An aspartate in an exposed loop stands out at this site on the DUF1273 domain-containing protein from Eubacteriales: the starting nanobody gathers much of its CDR2 around that one residue.

Target sequence: MDTRKFTCCFTGHRPQAFPWGYNEEDPRCVNLKHRLKGEILCAIHDHDIHYFLSGMAQGVDTWAAEMVLELQRDYSISLECVLPCRDQASHWPYESRRRYRSILQRCNQVTLLQSQYSQDCFQRRNQYMIDHSRLVIAVWNGTPSGTGNTVRYAKAMGKLVYTLTP

Starting nanobody: QVQLVETGGGLVQPGGSLRLSCAASGFTFSKYLMGWARQVPGKGLEWVSYIGTGGSTDYQDSVKGRFTISRDNAKSTVYLQMNSLKPEDTAVYYCATLNPGGNFNFSGFSWGQGTQVTVSS

Here is the predicted structure of the unmutated complex.
């Protein structure tokens, strides 16, 4: 039995890559979040996705994780948080660390890939999520980035990739 | 208050067919992934098939081409059509639904009480 058939993961930009930065009240951010939630609903309805993986980076990963937890009220779906190391959020602002911990307490499974930071831990986390998924929802502006690398890896591995442009 | 009630089990000769039904209540059936598992004598519980909310299916290798899972959302019922039955298909068959927040481990599901299928000459 191959449960990847029912699994989707996320990849996308961190707040610094957007013109609004950390200002989530900006209408452009509000619009992007509406479109992201729409893609999650399409994944559920059109692609039979019941299991979601988020890498829990700031920005897209965090927004997607919160949307999955919200939608869990209405659907038999689950969130797994896939962490590259213990220290991913250690240097983030206080409110971002609180948000991160809150999601980790509410999610249905936490997978910690390694204890300590290494130069390649984020790449390993991204590849792990792609390898365990059939579908990828990407929020990518098209420029060279970690998101772009992850999209290329997903396509090379034969995964379905749906890309939102900010 | 999730209730899953399996019917359709029984005794059948090798090569025969059976259709199992699972009537579901206590949740919004159309929003839930459904599955069938079986407990073979002398073995543990094993997955047989899954069906997603939109009808995507998956099967254990040993039943592919012989078993078909389906669902009728209007009747809140999931089915397992079992053709070309073999003695090794003898088991208690359980209907299951994936709980919100469950993973694909057995503990992530809610279960029916099961129906016996016996394939014997």
């Amino acid at each position: 039995m191959d449960t990847r058939k029912f699994t989707c993961c996320f990849t996308g930009h961190r707040p610094q890559a957007f013109p609004w930065g950390y200002n989530e009240e900006d209408p452009r951010c509000v619009n992007l979040k509406h479109r992201l939630k729409g893609e999650i609903l399409c994944a559920i309805h059109d692609h039979d996705i019941h299991y979601f993986l988020s890498g829990m980076a700031q920005g897209v990963d965090t927004w997607a994780a919160e949307m999955v937890l919200e939608l869990q009220r209405d659907y038999s779906i689950s969130l797994e948080c896939v962490l590259p190391c213990r220290d991913q959020a250690s240097h983030w602002p206080y409110e971002s660390r609180r948000r991160y911990r809150s999601i980790l307490q509410r999610c249905n499974q936490v997978t910690l890939l390694q204890s300590q930071y290494s130069q390649d831990c984020f790449q390993r986390r991204n590849q792990y999520m792609i390898d365990h998924s059939r579908l990828v929802i990407a929020v990518w502006n098209g420029t060279p980035s970690g998101t772009g690398n992850t999209v290329r890896y997903a396509k090379a591995m034969g995964k379905l990739v749906y890309t939102l442009t900010p | 208050q999730v209730q899953l009630v399996e019917t359709g089990g029984g005794l059948v000769q090798p090569g025969g067919s059976l259709r199992l039904s699972c009537a579901a209540s206590g949740f919004t059936f159309s929003k839930y992934l459904m599955g069938w598992a079986r407990q073979v004598p002398g073995k543990g519980l094993e997955w047989v098939s899954y069906i997603g909310t939109g009808g995507s299916t998956d099967y254990q290798d040993s039943v592919k081409g012989r078993f078909t899972i389906s669902r009728d959302n209007a009747k809140s019922t999931v089915y397992l059509q079992m053709n070309s039955l073999k003695p090794e298909d003898t088991a208690v068959y359980y209907c299951a639904t994936l709980n919100p927040g469950g993973n694909f481990n057995f503990s992530g599901f809610s279960w029916g009480q099961g129906t016996q299928v016996t394939v014997s000459s």

That aspartate is target D48. Numbering runs sequentially along each chain, not by an antibody scheme. All structures and changes in binding here are computed, and none is measured. Each round makes substitutions in the nanobody and compares the result with the parent sequence, the best design so far.

## Round 1: positions 33 and 98

Q: What follows from L to V at position 33 and L to A at position 98? Binder L33 packs against target F6 and H50 and hydrogen-bonds to S76, while L98 grazes H50 and S76.

A: Computed binding drops sharply, and the parent stays. No reliable pose emerges. Shortening both leucines may leave a gap beside target H50.

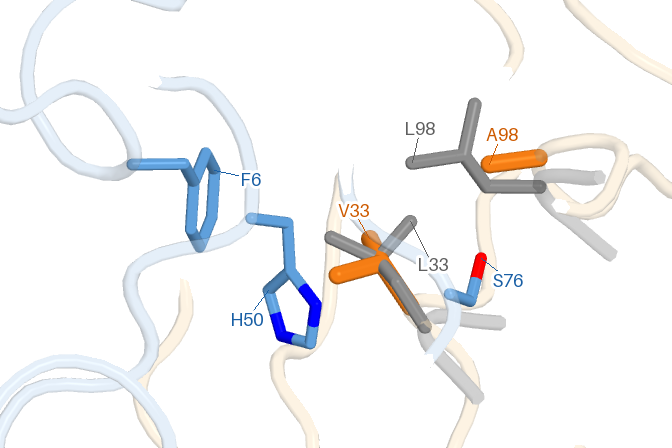
L to V at 33 and L to A at 98 near target F6, H50 and S76, with old side chains gray, new ones orange and target residues blue. Throughout, dashed lines are the polar contacts of just the one model drawn; some don't hold up in repeat predictions, and the text doesn't count them.

## Round 2: positions 50 and 102

Q: How do Y to D at position 50 and G to K at position 102 fare? Binder Y50 rests on target M1 and F6, and the G102 backbone bonds to target S78.

A: The pair is predicted to weaken binding greatly and is dropped. The complex cannot be modelled with confidence. Placing a charge against nonpolar partners may be costly, as may replacing a flexible glycine.

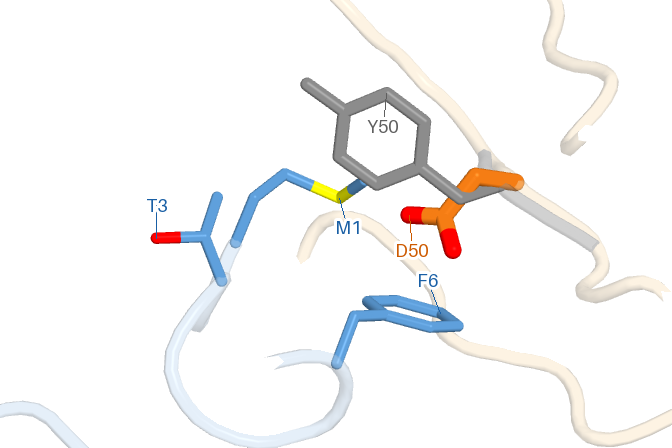
Y to D at 50, overlaid on the parent's pose, with target M1, T3 and F6.

## Round 3: positions 53 and 56

Q: What about T to S at position 53 and S to N at position 56? Both old residues hydrogen-bond to target D48, and T53 also leans on target H50.

A: They are expected to help, and both enter the parent sequence. S53 now hydrogen-bonds to target H50 as well as D48, while N56 keeps a backbone bond and packing with D48. Binder G55 gains a bond to D48, and the bonds around target S76 rearrange. A richer polar network may explain the gain, though neither substitution is tested alone.

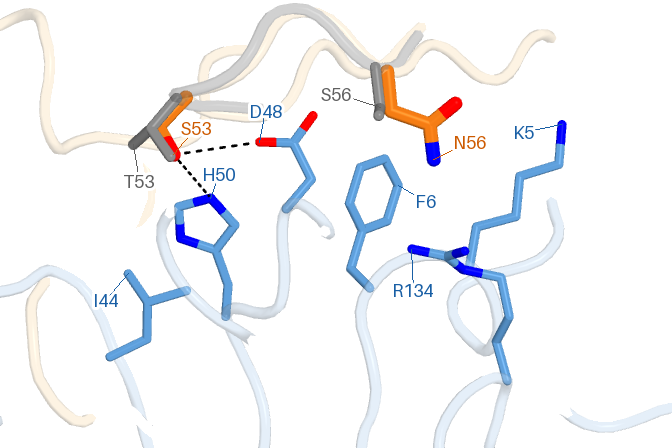
T to S at 53 and S to N at 56, with target residues including D48 and H50.

## Round 4: positions 58 and 98

Q: What comes of D to N at position 58 and L to E at position 98? Binder D58 forms a salt bridge with target K5 and touches M1 and D2. The L98 backbone bonds to target S76.

A: A large loss of binding is predicted, so neither is kept. The pose is uncertain. Asparagine cannot form the salt bridge, and glutamate may suit a leucine's surroundings poorly.

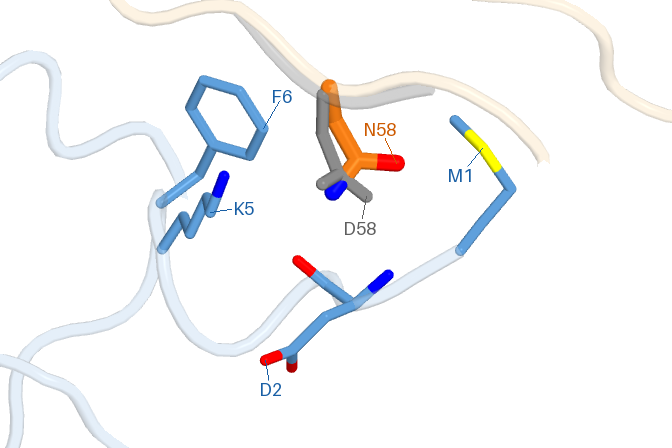
D to N at 58, placed on the parent's pose, with target M1, D2, K5 and F6.

## Round 5: positions 52 and 100

Q: What is the effect of G to K at position 52 and P to N at position 100? Binder G52 brushes target F6, D48 and H50, and P100 sits against target S76.

A: Computed binding falls steeply, and the parent is retained. The model finds no dependable arrangement. Lysine may be too large, or CDR3 may miss the proline's rigidity.

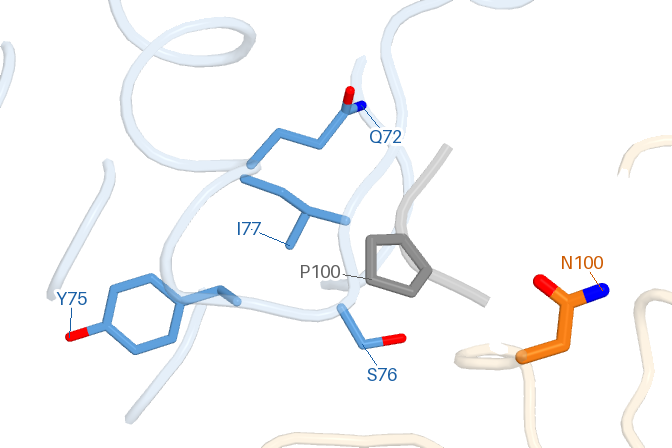
P to N at 100, overlaid on the parent's pose, with target Q72, Y75, S76 and I77.

## Round 6: positions 31 and 33

Q: How do K to S at position 31 and L to T at position 33 compare? Binder K31 bonds to the backbone of target D74 and packs on Y75, while L33 meets target F6 and H50.

A: They are expected to hurt badly and are discarded. No trustworthy pose results. As in round 1, a shorter side chain at 33 may fail to reach target F6, but the serine could also contribute.

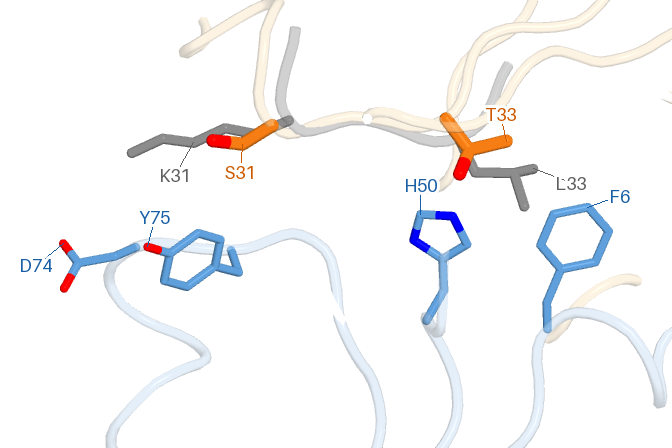
K to S at 31 and L to T at 33, with target F6, H50, D74 and Y75.

## Round 7: position 50

Q: What does Y to S at position 50 do on its own? The tyrosine lies against target M1 and F6.

A: It is predicted to weaken binding, so tyrosine stays. Serine still touches target F6 but loses M1, which binder W47 now contacts. The broad aromatic ring probably covers this nonpolar patch better.

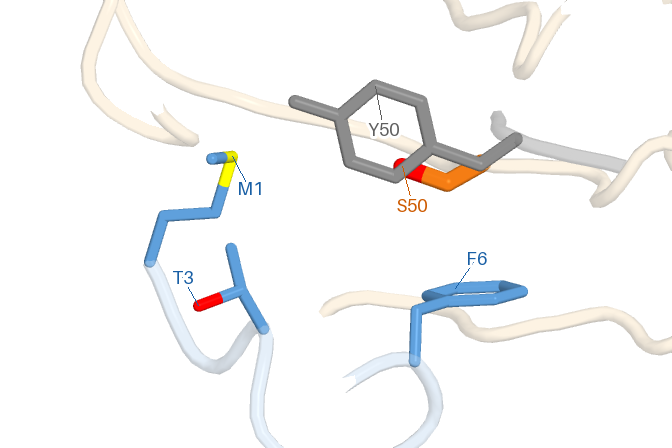
Y to S at 50, with target M1, T3 and F6.

## Round 8: position 33

Q: And L to Y at position 33, where leucine packs against target F6 and H50?

A: Computed binding goes down, and leucine remains. Tyrosine keeps both partners and adds a backbone bond to target S76, but binder L98 and P100 lose their contacts with S76. The larger ring may displace its neighbours. With the earlier rounds, this suggests a pocket sized for leucine.

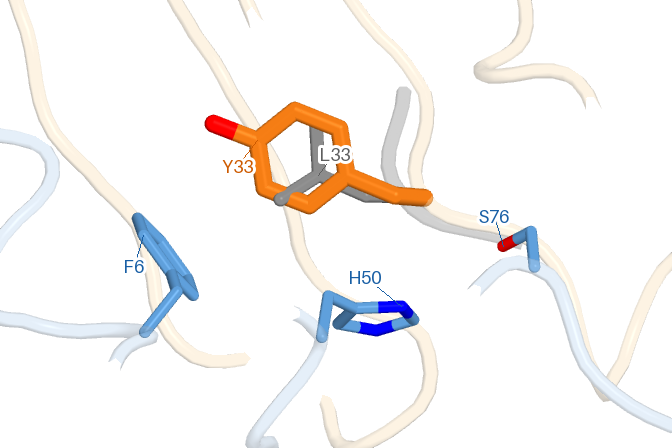
L to Y at 33, with target F6, H50 and S76.

## Round 9: position 52

Q: What happens with G to M at position 52? The glycine only skims target F6, D48 and H50.

A: The substitution is expected to hurt greatly and is not adopted. No convincing pose is found. Methionine is uncharged, so bulk is the likely problem: light contact need not mean spare room.

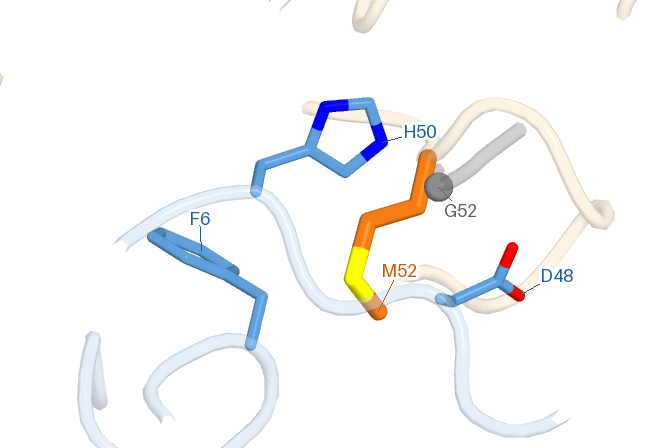
G to M at 52, with target F6, D48 and H50.

## Round 10: position 55

Q: How does G to N at position 55 fare? This glycine's backbone hydrogen-bonds to target D48.

A: Predicted binding is about the same, and the parent stands. Asparagine keeps the backbone bond and adds no contact of its own, so its side chain seems to matter little.

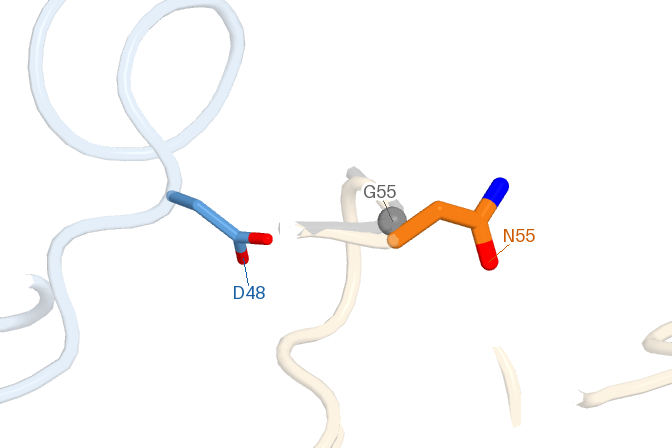
G to N at 55, with target D48.

## Round 11: positions 58 and 100

Q: What follows from D to K at position 58 and P to A at position 100? Binder D58 pairs with target K5, and P100 rests on target S76.

A: Binding is predicted to weaken sharply, and both are set aside. The placement of the nanobody is unresolved. A lysine facing target K5 would turn attraction into repulsion, though losing the proline may also count.

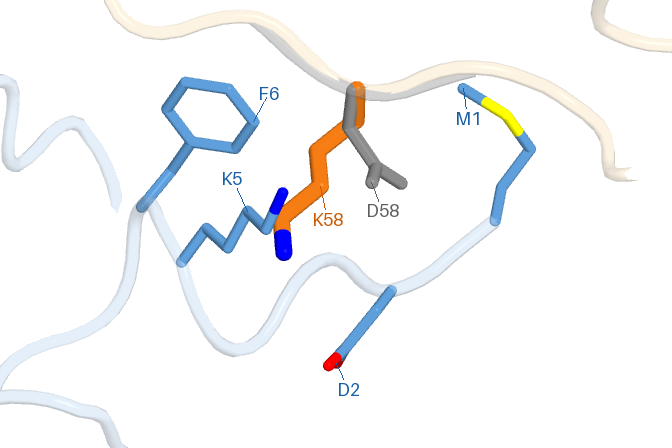
D to K at 58, placed on the parent's pose, with target M1, D2, K5 and F6.

## Round 12: positions 54 and 58

Q: What about G to I at position 54 and D to E at position 58? Binder G54 offers target D48 just a backbone bond, while D58 contacts target M1, D2 and K5.

A: Computed binding goes up, and both are carried forward. I54 keeps the backbone bond and packs against target D46, H47 and D48. E58 preserves the K5 salt bridge, although it lies near the like-charged target D2. The added packing is a plausible cause, but the two effects cannot be separated.

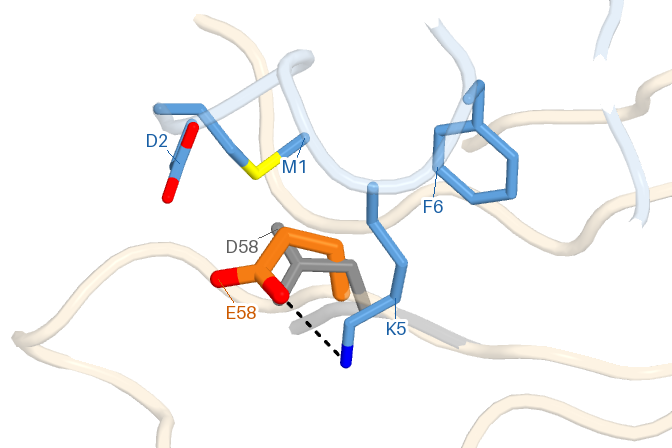
D to E at 58, with target M1, D2, K5 and F6.

## Round 13: positions 54 and 101

Q: What comes of I to M at position 54 and G to R at position 101? Binder I54 covers target D46 to D48, and the G101 backbone bonds to target I77 and S78.

A: The pair is expected to hurt considerably, leaving the parent in place. M54 trades target D46 and H47 for H45. R101 bonds to target N108 but loses I77 and S78. Disturbed backbone pairing with that strand, poorer packing at 54, or both may be responsible.

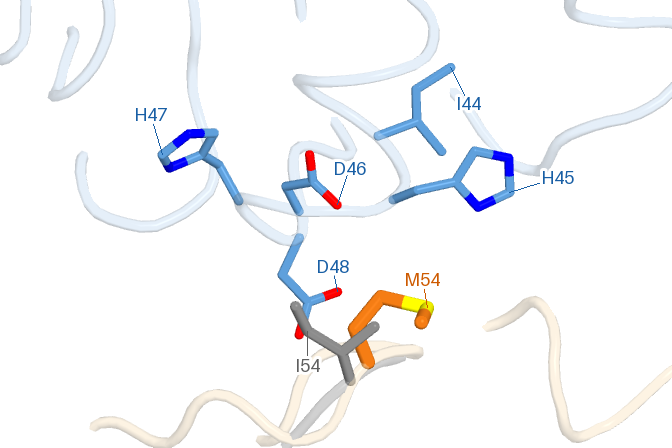
I to M at 54, with target I44 through D48.

## Round 14: positions 50 and 59

Q: How do Y to E at position 50 and Y to L at position 59 compare? Binder Y50 packs against target M1, T3 and F6, while Y59 hardly reaches M1.

A: Computed binding plunges, and both tyrosines stay. There is no reliable pose. Losing the ring at 50 is the likelier cause, given round 7.

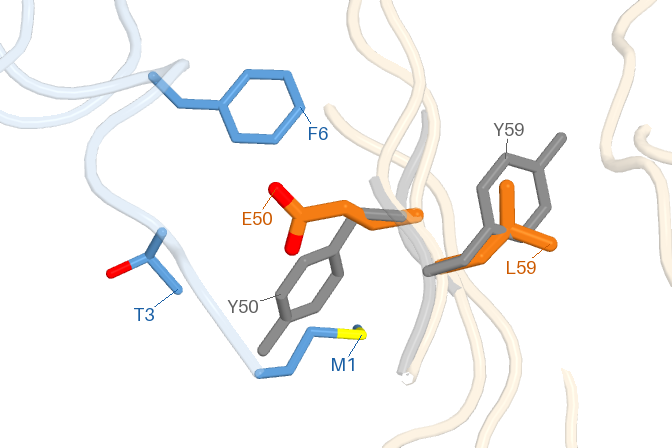
Y to E at 50, overlaid on the parent's pose, with target M1, T3 and F6.

## Round 15: position 31

Q: What does K to H at position 31 do? The lysine hydrogen-bonds to the backbone of target D74.

A: Predicted binding is essentially unchanged, so lysine is retained. Histidine keeps that bond, packs against target Y75 and pairs its backbone with S76. Extra contacts do not always bring a predicted gain.

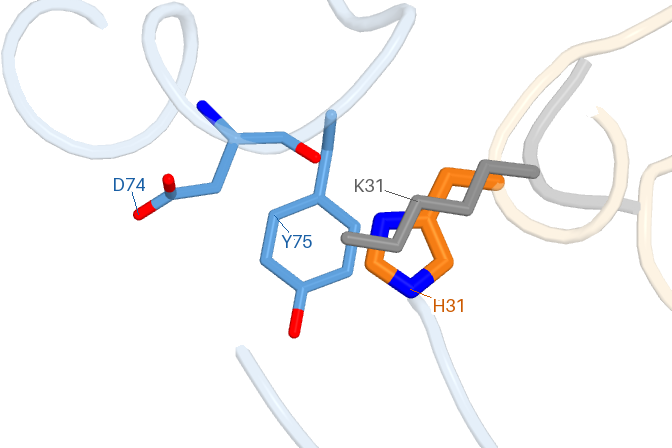
K to H at 31, with target D74 and Y75.

## Round 16: positions 98 and 102

Q: What is the effect of L to V at position 98 and G to D at position 102? Their backbones bond to target S76 and S78, respectively.

A: They are predicted to weaken binding greatly and are dropped. Both bonds survive, and although binder N56 loses a bond to target D48, the contacts do not explain so large a fall.

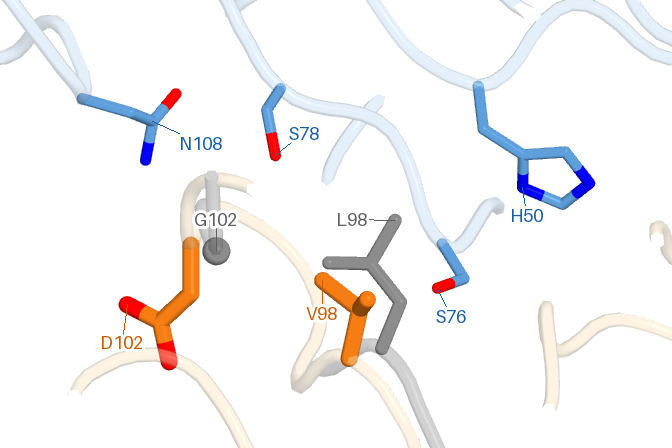
L to V at 98 and G to D at 102, with target H50, S76, S78 and N108.

## Round 17: position 32

Q: How does Y to R at position 32 fare? The tyrosine packs against target S76.

A: It is predicted to strengthen binding and joins the parent sequence. Arginine only grazes target H50 and S76, and bonds from binder N56 and L98 to the target disappear. The contacts leave this gain unexplained.

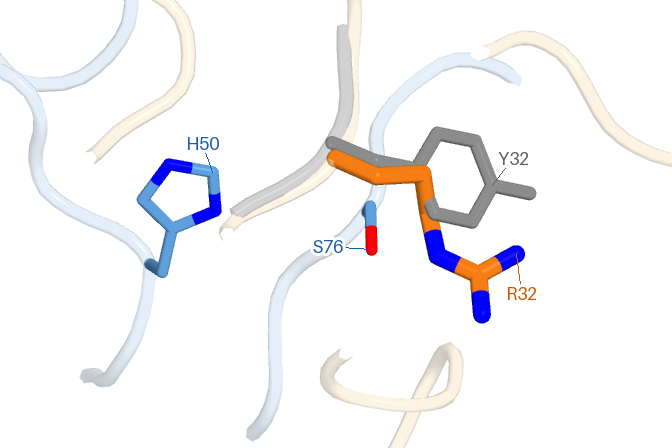
Y to R at 32, with target H50 and S76.

## Round 18: position 52

Q: What happens with G to R at position 52, where glycine lightly meets target F6, D48 and H50?

A: Computed binding goes far down, and glycine stays. The pose cannot be trusted. Although arginine could in principle pair with target D48, it probably lacks room, like lysine and methionine before it.

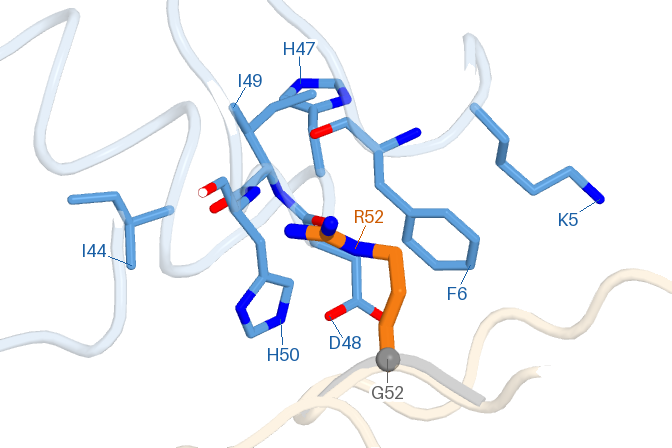
G to R at 52, placed on the parent's pose, with target residues including F6, D48 and H50.

## What the target asks of a binder

The best design comes from round 17 and carries R32, S53, I54, N56 and E58. It is predicted to bind far more strongly than the starting nanobody, with a confidently modelled interface.

Final sequence: QVQLVETGGGLVQPGGSLRLSCAASGFTFSKRLMGWARQVPGKGLEWVSYIGSIGNTEYQDSVKGRFTISRDNAKSTVYLQMNSLKPEDTAVYYCATLNPGGNFNFSGFSWGQGTQVTVSS

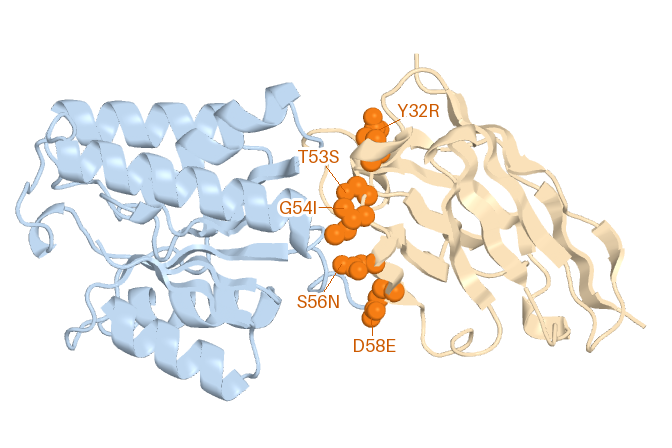
The final complex, with the target pale blue, the binder pale orange and side chains that differ from the start as orange spheres.

Around target D48 and H50, the predictions favor a CDR2 that supplies backbone hydrogen bonds, with glycine at 52, a small hydroxyl side chain at 53, isoleucine at 54 and asparagine at 56. Target F6 and its neighbours are best served by leucine at 33 and an aromatic ring at 50, alongside the untested F104. Target K5 appears to want an acid at 58. Arginine is favored at 32 for unclear reasons, while 31 and 55 tolerate some change.

The predictions also favor keeping binder L98, P100, G101 and G102 beside target S76 to S78, though these are only ever changed in pairs with other positions. They argue against bulk at 52, small or acidic residues at 50, resizing the leucine at 33, and removing or reversing the charge at 58.